An arginine on a helix of the target was the landmark of this site: four backbone hydrogen bonds from the binder's longest loop converged on it. The target was KdsC, the bacterial 3-deoxy-D-manno-octulosonate 8-phosphate phosphatase, an enzyme of lipopolysaccharide sugar synthesis. The binder was a nanobody. Every structure and every verdict on binding here was computed; nothing was tested at the bench.

Target sequence: MPGHDEMLLERARRIRLLALDVDGVLTDGRIYFDSEGRELKAFYTRDGLGLKALQRCGVRLAIITGRESPMVTQRARELDIEFVYQNASDKLSAYQELLRESGLEESEVCYAGDDWIDLPVLQRCGLAITVPAADEVVRERAHWVTKREGGEGAVREICDLILEAQGKTGHLLESLLDR

Starting nanobody sequence: QVQLVESGGGSVQAGGSLRLSCAASGNTLEDYIFGWFRQAPGKEREGVAALLDFLSATYYADSVKGRFTVSLDNAKNTVYLQMNSLKPEDTALYYCAAVDLGKGPPKISQSSVNYWGQGTQVTVSA

The predicted pose of the binder on its target:
């Protein structure tokens, strides 16, 4: 919490759901192929730890991606991500369905995206976050730009911000100790 | 599989200090919450201290706050409980516990503990 803008922290306190783009946010945004032309994706393990900590503190998770891949399906399953929208060429439509399915207000949703296609959601959500590699227009429209890049800990930073702003990690540990 | 082995228990006079160790088997399990619990004769097992290392978060029961400190040495895969200003009511069998943060239901309680140690006895005489 030290070093963060008070308005940023106030937005983070309201968040009940974190919605994430995949390419360039959960991943480094690169396309990898093996020698047989099969696509590969690399996810960062420390992001996973942050996401599980969020869930245990009552913050729900979503993925909104314009692509469809079995690697994303597998990762979402591993992390027990509640809402997964793939093939979402219209990110705003997927975001609006997320609001309906979750029953949440826009002020309760954090969205992390890195490209022009993410702008309709970034401009509406309660906490808009992007990464350093995003175009200037995206960075200018975000409430916060992470220090680390996608696939290299950006999502972990987002998790840490929300957890610290909400002050719920102590409650998680207290719940373990309570009888 | 994770195996937890406690050590460092013993007898001490009131006001004294002890340090308990909990060696975790295998490599570091950074996605675990580590906890210390204790059970006095004829009483229910109660939580003492908990640590989630990757967020630098700790929590202590009111009865031990300010006297006990939980910590982790990642190089040794060992969780410690430093117990200072010990009182006779601290007499109990002390257990190390680990909760896999990546598994199980969102709500955490003692029933969420995946691995328990065998326990180490601490006896504090008046």
């Amino acid at each position: 919490m030290p070093g963060h803008d008070e308005m940023l922290l106030e937005r983070a306190r309201r968040i009940r759901l974190l919605a994430l783009d995949v390419d360039g946010v959960l991943t480094d945004g690169r396309i990898y192929f093996d020698s047989e032309g099969r696509e590969l994706k690399a996810f960062y393990t420390r992001d996973g730890l942050g996401l599980k900590a969020l869930q245990r503190c009552g913050v729900r998770l979503a993925i909104i991606t314009g692509r469809e891949s079995p690697m994303v399906t597998q990762r979402a399953r591993e992390l027990d991500i509640e809402f997964v929208y793939q093939n979402a060429s219209d990110k705003l439509s997927a975001y609006q369905e997320l609001l309906r399915e979750s029953g949440l207000e826009e002020s309760e949703v954090c969205y992390a995206g890195d490209d022009w296609i993410d702008l309709p959601v970034l401009q509406r959500c309660g906490l808009a976050i992007t990464v350093p590699a995003a175009d200037e227009v995206v960075r200018e429209r975000a409430h916060w730009v992470t220090k680390r890049e996608g696939g290299e800990g950006a999502v972990r930073e987002i998790c840490d911000l929300i957890l610290e702003a909400q002050g719920k990690t102590g409650h998680l540990l207290e719940s373990l100790l309570d009888r | 599989q994770v195996q937890l082995v406690e050590s460092g228990g013993g007898s001490v006079q009131a006001g004294g200090s002890l340090r308990l160790s909990c060696a975790a088997s295998g490599n570091t399990l950074e996605d675990y919450i580590f906890g210390w619990f204790r059970q006095a004769p004829g009483k229910e097992r109660e939580g003492v201290a908990a640590l989630l290392d990757f967020l630098s978060a700790t929590y202590y029961a009111d009865s031990v706050k300010g006297r006990f400190t939980v910590s982790l040495d990642n190089a040794k895969n060992t969780v410690y409980l430093q117990m200072n200003s010990l009182k006779p009511e601290d007499t109990a069998l002390y257990y190390c516990a680990a909760v896999d943060l990546g598994k199980g239901p969102p709500k955490i309680s003692q029933s969420s503990v995946n691995y328990w140690g065998q326990g180490t006895q601490v006896t504090v005489s008046a």

Residues are numbered sequentially along each chain shown. The arginine was the target's Arg56. In the starting model, Leu101, Lys103 and Pro105 of the nanobody's CDR3 gave it backbone hydrogen bonds, and Ile108 packed against it. Beside it lay a greasy helical patch, Leu172, Leu173, Leu176 and Leu177, covered by the binder's Ile33, Phe37, Ala50 and Tyr59. At the edges, the binder's Glu30 formed a salt bridge with the target's Arg46, Phe54 lay on Leu49 and Arg156, and Leu55 on Leu163 and Thr169. Each variant below was compared with the working design, the best predicted so far.

## A50L/L52V

Upon A50L/L52V, the complex with the target was predicted to form far less readily. Both positions are in CDR2. Ala50 had packed on the target's Leu173 and Leu177, while Leu52 only grazed Leu172 and Leu173. The variant had no reliably modelled placement, so its new contacts could not be read. A larger side chain at 50 may have crowded the leucines. The working design stayed as it was.

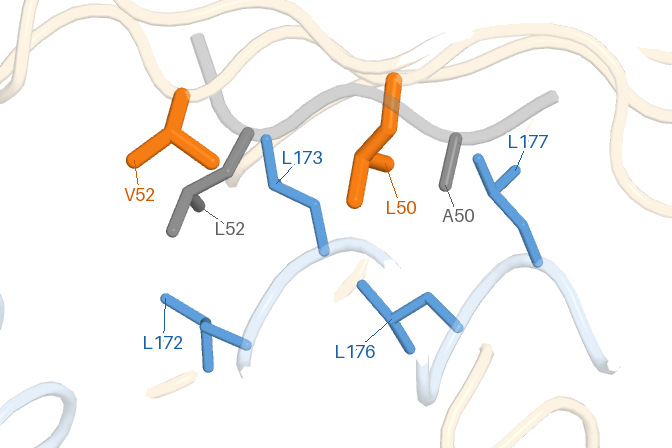
Close-up of A50L/L52V with the target's Leu172, Leu173, Leu176 and Leu177; old side chains are gray, new ones orange and target residues blue. The close-ups each come from a single predicted structure, whose polar contacts are dashed; the description keeps to bonds found in a majority of the models.

## D100E/L101K/G104N

For the D100E/L101K/G104N variant, the interface with the target was predicted to bind far worse. All three changes fell in CDR3 beside the target's Arg56. Leu101 had given that arginine a backbone hydrogen bond, while Asp100 and Gly104 made only slight contact with it. No trustworthy pose emerged. Lysine at 101 would bring positive charge towards an arginine, a possible reason for the loss, though the three changes were not separated. None was kept.

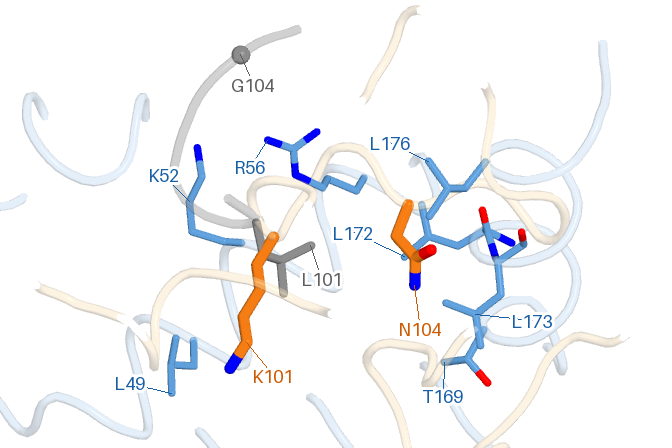
Close-up of L101K and G104N, laid onto the earlier design's pose, with target residues including Leu49, Lys52, Arg56 and Leu172.

## F54Y/A57E

The F54Y/A57E variant was thought, from its prediction, to leave this binder much less able to bind the target. Phe54 in CDR2 had packed on the target's Leu49 and Arg156, and Ala57 lightly touched Thr169 and Leu173. The new pose was too uncertain to interpret. Glutamate at 57 added both bulk and charge where a small, neutral residue had sat, which may have hurt. The working design was unchanged.

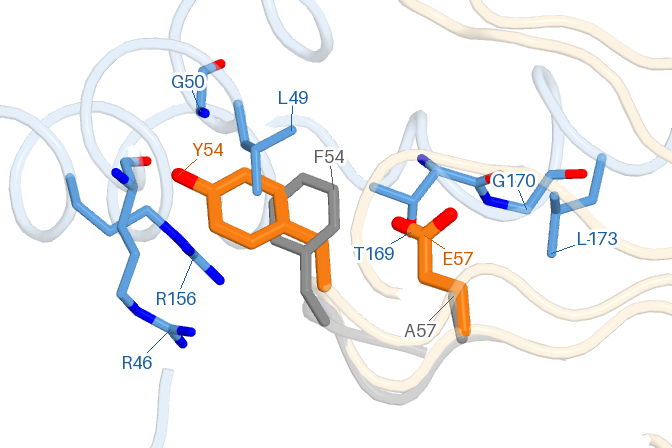
Close-up of F54Y and A57E, laid onto the earlier design's pose, with target residues including Leu49, Arg156, Thr169 and Leu173.

## L52R/D100N

L52R/D100N: predicted binding deteriorated sharply versus the working design. Leu52 had skimmed the target's Leu172 and Leu173, and Asp100 had skimmed Arg56. Again the model settled on no dependable arrangement. A charged arginine facing leucines is a plausible cause, but D100N came with it and cannot be cleared. Neither change was carried forward.

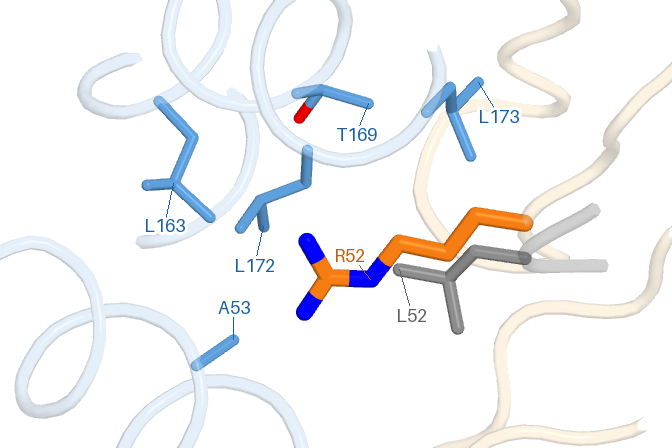
Close-up of L52R with the target's Ala53, Leu163, Thr169, Leu172 and Leu173.

## G102F/S109G

The G102F/S109G variant showed far better predicted binding. Gly102, in CDR3, had made only slight contact with the target's Lys52 and Arg56. Phe102 packed on Gly48, Leu49, Lys52 and Leu79. At 109, serine and glycine alike just brushed Ser175 and Leu176. The large aromatic side chain probably helped by covering a surface that glycine left bare, though S109G was never tested apart. Both changes entered the working design.

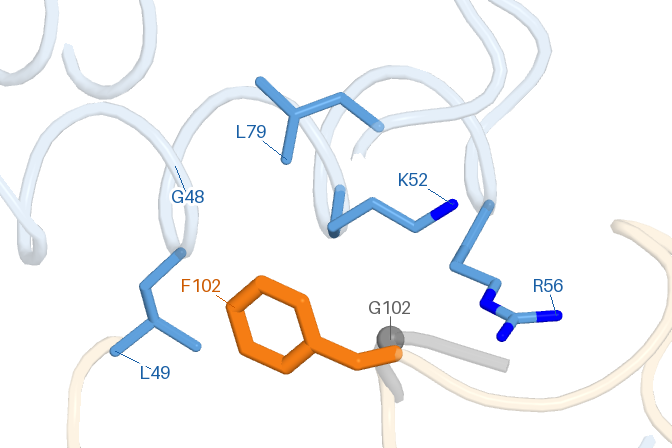
Close-up of G102F with the target's Gly48, Leu49, Lys52, Arg56 and Leu79.

## L101N/P106V

L101N/P106V was predicted to render the binder far less sticky toward the target. Asn101 kept the backbone hydrogen bond to the target's Arg56 and packed on Leu49; Val106 packed on Gln55 and Arg56, which Pro106 had only grazed. Elsewhere, though, the binder's Ile33 lost Leu172 and Leu173, and Phe102 lost Lys52. The losses in the greasy patch may have outweighed the local gains. The working design kept Leu101 and Pro106.

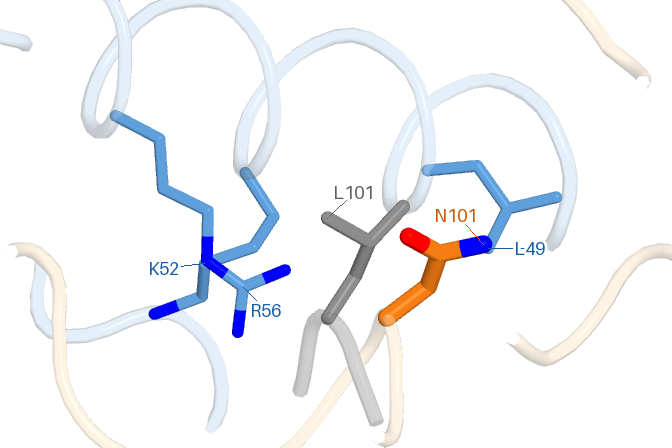
Close-up of L101N with the target's Leu49, Lys52 and Arg56.

## L52I/T58A

Upon L52I/T58A, the complex with the target was predicted to form about as readily. Ile52 packed on the target's Leu173, which Leu52 had only skimmed, and residue 58 stayed at the margin of that same leucine. The binder's Phe54 gained Ala53, while Ile33 lost Leu173. Isoleucine is as greasy as leucine, which may be why it was tolerated. With no predicted gain, neither change was adopted.

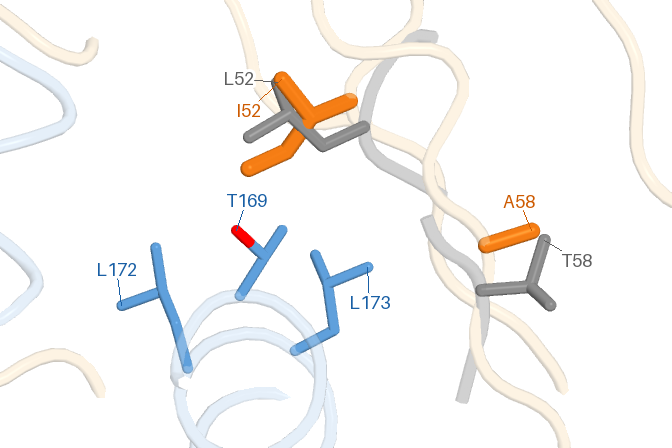
Close-up of L52I and T58A with the target's Thr169, Leu172 and Leu173.

## L51Y/K103Y/P105V

For the L51Y/K103Y/P105V variant, the interface with the target was predicted to bind far worse. Lys103 and Pro105 had each given the target's Arg56 a backbone hydrogen bond, while Leu51 sat at the fringe of Leu173. The modelled pose could not be trusted, so the fate of those bonds is unknown. The contacts offer no explanation, and three changes together leave none to blame. All were dropped.

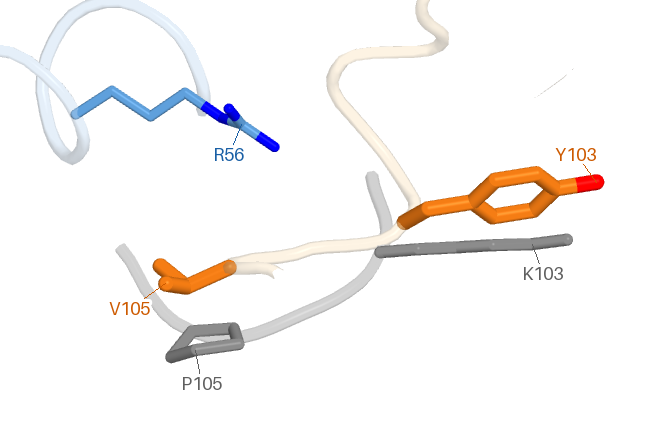
Close-up of P105V and K103Y with the target's Arg56.

## L51K/L52E

The L51K/L52E variant was thought, from its prediction, to leave this binder far less able to bind the target. Lys51 still only grazed the target's Leu173, and Glu52 packed on it. The binder's Phe54 picked up Gly50, Asp160 and Leu163, but Ile33 let go of Leu173 and Leu176. Placing glutamate's charge against a leucine probably suited this patch poorly. The working design kept both of its leucines.

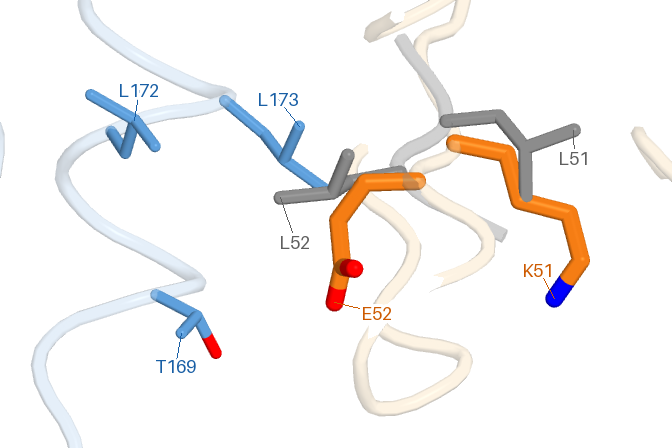
Close-up of L52E and L51K with the target's Thr169, Leu172 and Leu173.

## F102M/I108V

F102M/I108V: predicted binding deteriorated versus the working design. Met102 held the target's Leu49 and Lys52 but lost Gly48 and Leu79. Val108 had no steady contact, whereas Ile108 had packed on Arg56, Leu172 and Leu176. The binder's Leu101 also lost its backbone hydrogen bond to Arg56, and Ile33 and Phe37 each lost a leucine; Ser112 gained Leu176. Smaller side chains probably covered less of the surface, but the two changes were not separated. Phe102 and Ile108 stayed.

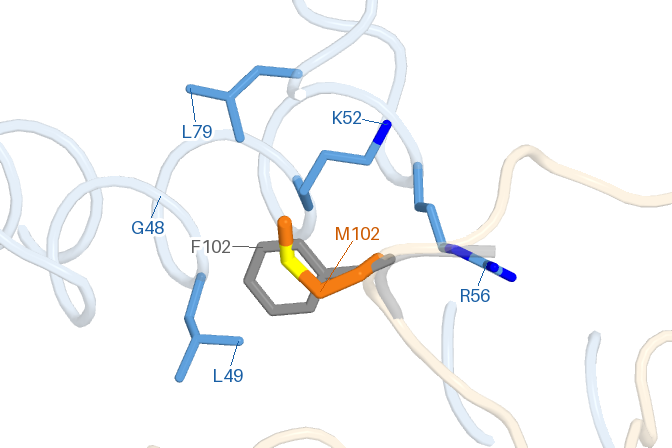
Close-up of F102M with the target's Gly48, Leu49, Lys52, Arg56 and Leu79.

## F54D/G104M

The F54D/G104M variant showed far poorer predicted binding. Asp54 formed salt bridges with the target's Arg46 and Arg156, and a backbone hydrogen bond to Arg156, while still packing on Leu49. Met104 added packing and a backbone hydrogen bond at Arg56. Against that, the binder's Glu30 lost its packing on Leu49, Phe37 lost Leu176, and Lys103 lost its backbone hydrogen bond to Arg56. Those losses may have mattered, but the contacts do not fully explain so large a drop. Neither change was kept.

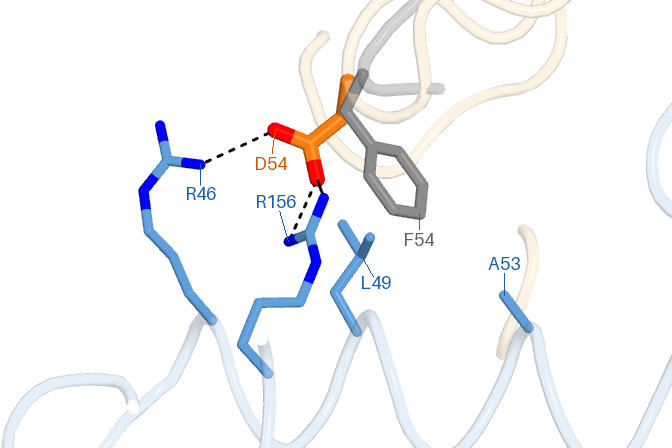
Close-up of F54D with the target's Arg46, Leu49, Ala53 and Arg156.

## L101I/P106A

L101I/P106A was predicted to render the binder less sticky toward the target. Ile101 kept the backbone hydrogen bond to the target's Arg56 and gained packing on Lys52. Ala106 still brushed Arg56 but no longer reached Gln55, and the binder's Phe54 gained Ala53. Little was lost, so the contacts do not account for the result. The working design stood.

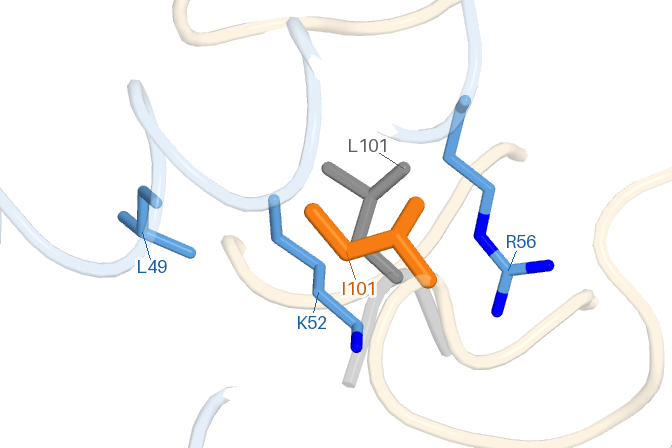
Close-up of L101I with the target's Leu49, Lys52 and Arg56.

## L55H/A57K

Upon L55H/A57K, the complex with the target was predicted to form less readily. Leu55 had packed on the target's Leu163 and Thr169. His55 kept Leu163, lost Thr169, and gained packing and a hydrogen bond at Asp160. Lys57 lay as lightly on Thr169 and Leu173 as alanine had. Exchanging a greasy side chain for a polar one may have cost more than the hydrogen bond returned, though A57K clouds the reading. Leu55 and Ala57 were retained.

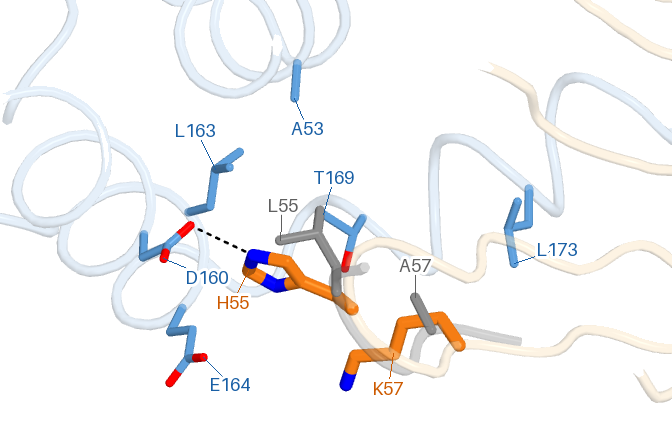
Close-up of L55H and A57K with target residues including Asp160, Leu163, Thr169 and Leu173.

## D31R/A57S/P106G

For the D31R/A57S/P106G variant, the interface with the target was predicted to bind better. Arg31 just touched the target's Leu49, as Asp31 had. Ser57 stayed in light contact with Thr169 and Leu173 and reached Gly170. Gly106 gave Arg56 a backbone hydrogen bond; so did Asp100, while Gly104 gained one to Lys52 and Pro105 lost its own to Arg56. Glycine, having no side chain, may have let the loop sit closer, but the three changes were not separated. All three joined the working design.

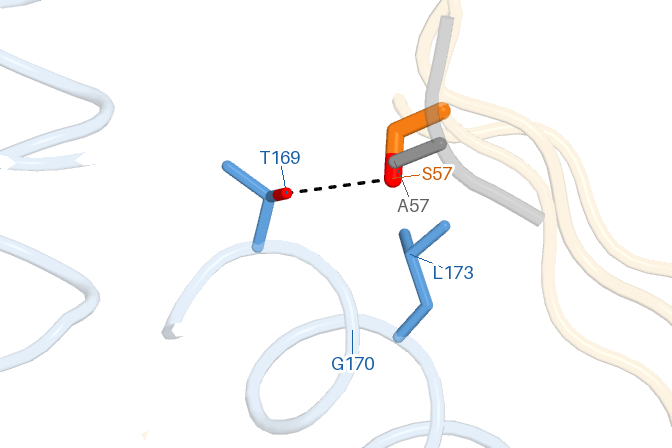
Close-up of A57S with the target's Thr169, Gly170 and Leu173.

## T58A/F102L/G106K

The T58A/F102L/G106K variant was thought, from its prediction, to leave this binder far less able to bind the target. Leu102 kept the target's Leu49 and Lys52 but gave up Gly48 and Leu79. Lys106 merely grazed Arg56, losing glycine's backbone hydrogen bond, and those from Asp100 to Arg56 and Gly104 to Lys52 went too. Pro105 regained one to Arg56. Lysine's positive charge beside Arg56 may have contributed. None of the changes was kept.

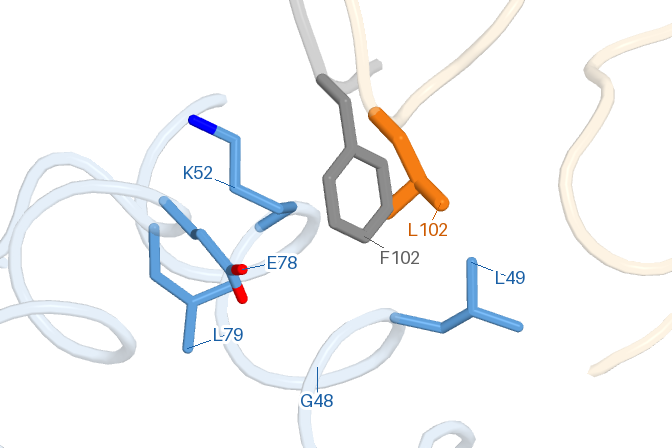
Close-up of F102L with the target's Gly48, Leu49, Lys52, Glu78 and Leu79.

## I33V/Y59N/K103Y

I33V/Y59N/K103Y: predicted binding deteriorated sharply versus the working design. Val33 kept the target's Leu173 but lost Leu172 and Leu176. Asn59 gave up Tyr59's packing on Glu174 and its hydrogen bond there, making one to the backbone of Gly170 instead. Tyr103 preserved the backbone hydrogen bond to Arg56. Elsewhere in CDR3, Gly104 lost Lys52, and Pro105 lost Gln55 and Asp80. Smaller side chains at 33 and 59 probably left the patch less covered. The working design was unchanged.

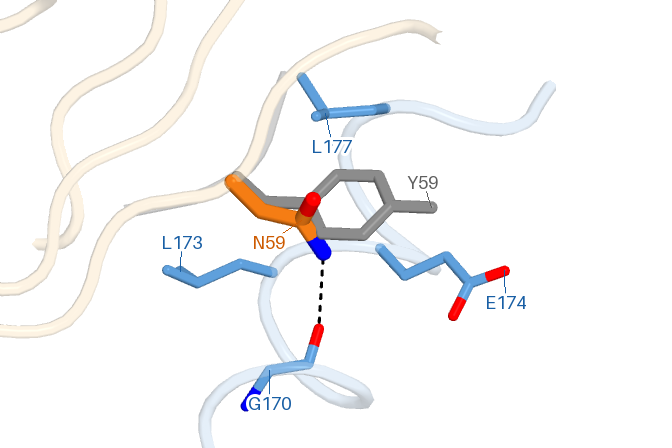
Close-up of Y59N with the target's Gly170, Leu173, Glu174 and Leu177.

## Y59R/G104W/G106W

The Y59R/G104W/G106W variant showed far poorer predicted binding. Arg59 met the target's Glu174 with a salt bridge but lost Leu177. Trp104 packed on Arg56 yet lost the backbone hydrogen bonds to Lys52 and Arg56, and Trp106 had no steady contact at all. Two bulky tryptophans probably could not fit where glycines had let the loop's backbone approach. None was carried forward.

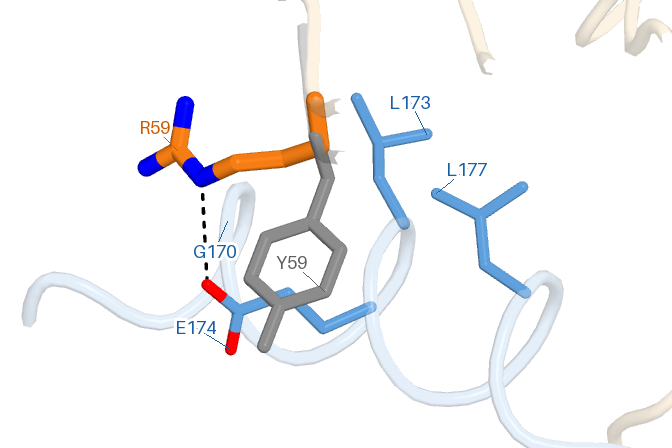
Close-up of Y59R with the target's Gly170, Leu173, Glu174 and Leu177.

## The final design

The best predicted design was the D31R/A57S/P106G variant, which also carried G102F and S109G. It was predicted to bind far better than the starting nanobody.

Final nanobody sequence: QVQLVESGGGSVQAGGSLRLSCAASGNTLERYIFGWFRQAPGKEREGVAALLDFLSSTYYADSVKGRFTVSLDNAKNTVYLQMNSLKPEDTALYYCAAVDLFKGPGKIGQSSVNYWGQGTQVTVSA

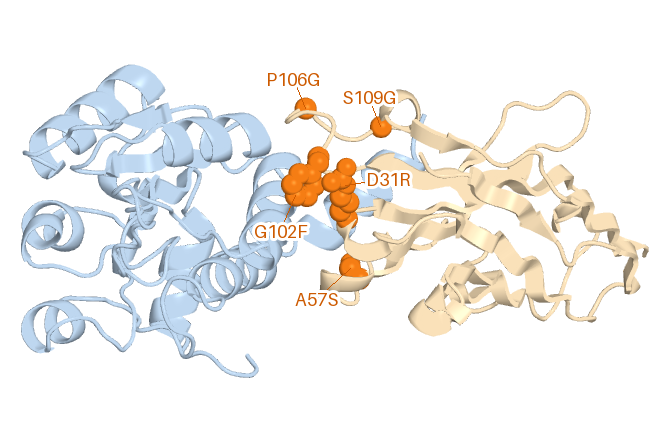
The whole final complex, with the target pale blue, the binder pale orange and the side chains that differ from the start shown as orange spheres.

## What this target wants from a binder

The predictions favor a greasy cover over the target's Leu172, Leu173, Leu176 and Leu177, supplied by the binder's Ile33, Phe37, Ala50, Tyr59 and Ile108. Position 50 seems best kept small. Position 52 accepted isoleucine, but variants with a charge there fell badly. Tyr59 is worth keeping for its combined hold on the leucines and Glu174.

Around the target's Leu49 and Leu79, a large aromatic at 102 looks best: variants with methionine or leucine there fared worse, always alongside other changes. Phe54 and Leu55 also look worth keeping, since polar or charged replacements came with losses even when they made new bonds.

At Arg56, the predictions favor a CDR3 whose backbone can come close. Glycine suits 104 and 106, Leu101 is best left alone, and added lysines or bulky side chains are best avoided. Position 57 should stay small and uncharged. Most of these changes were tried in company, so each lesson is a lean, not a proof.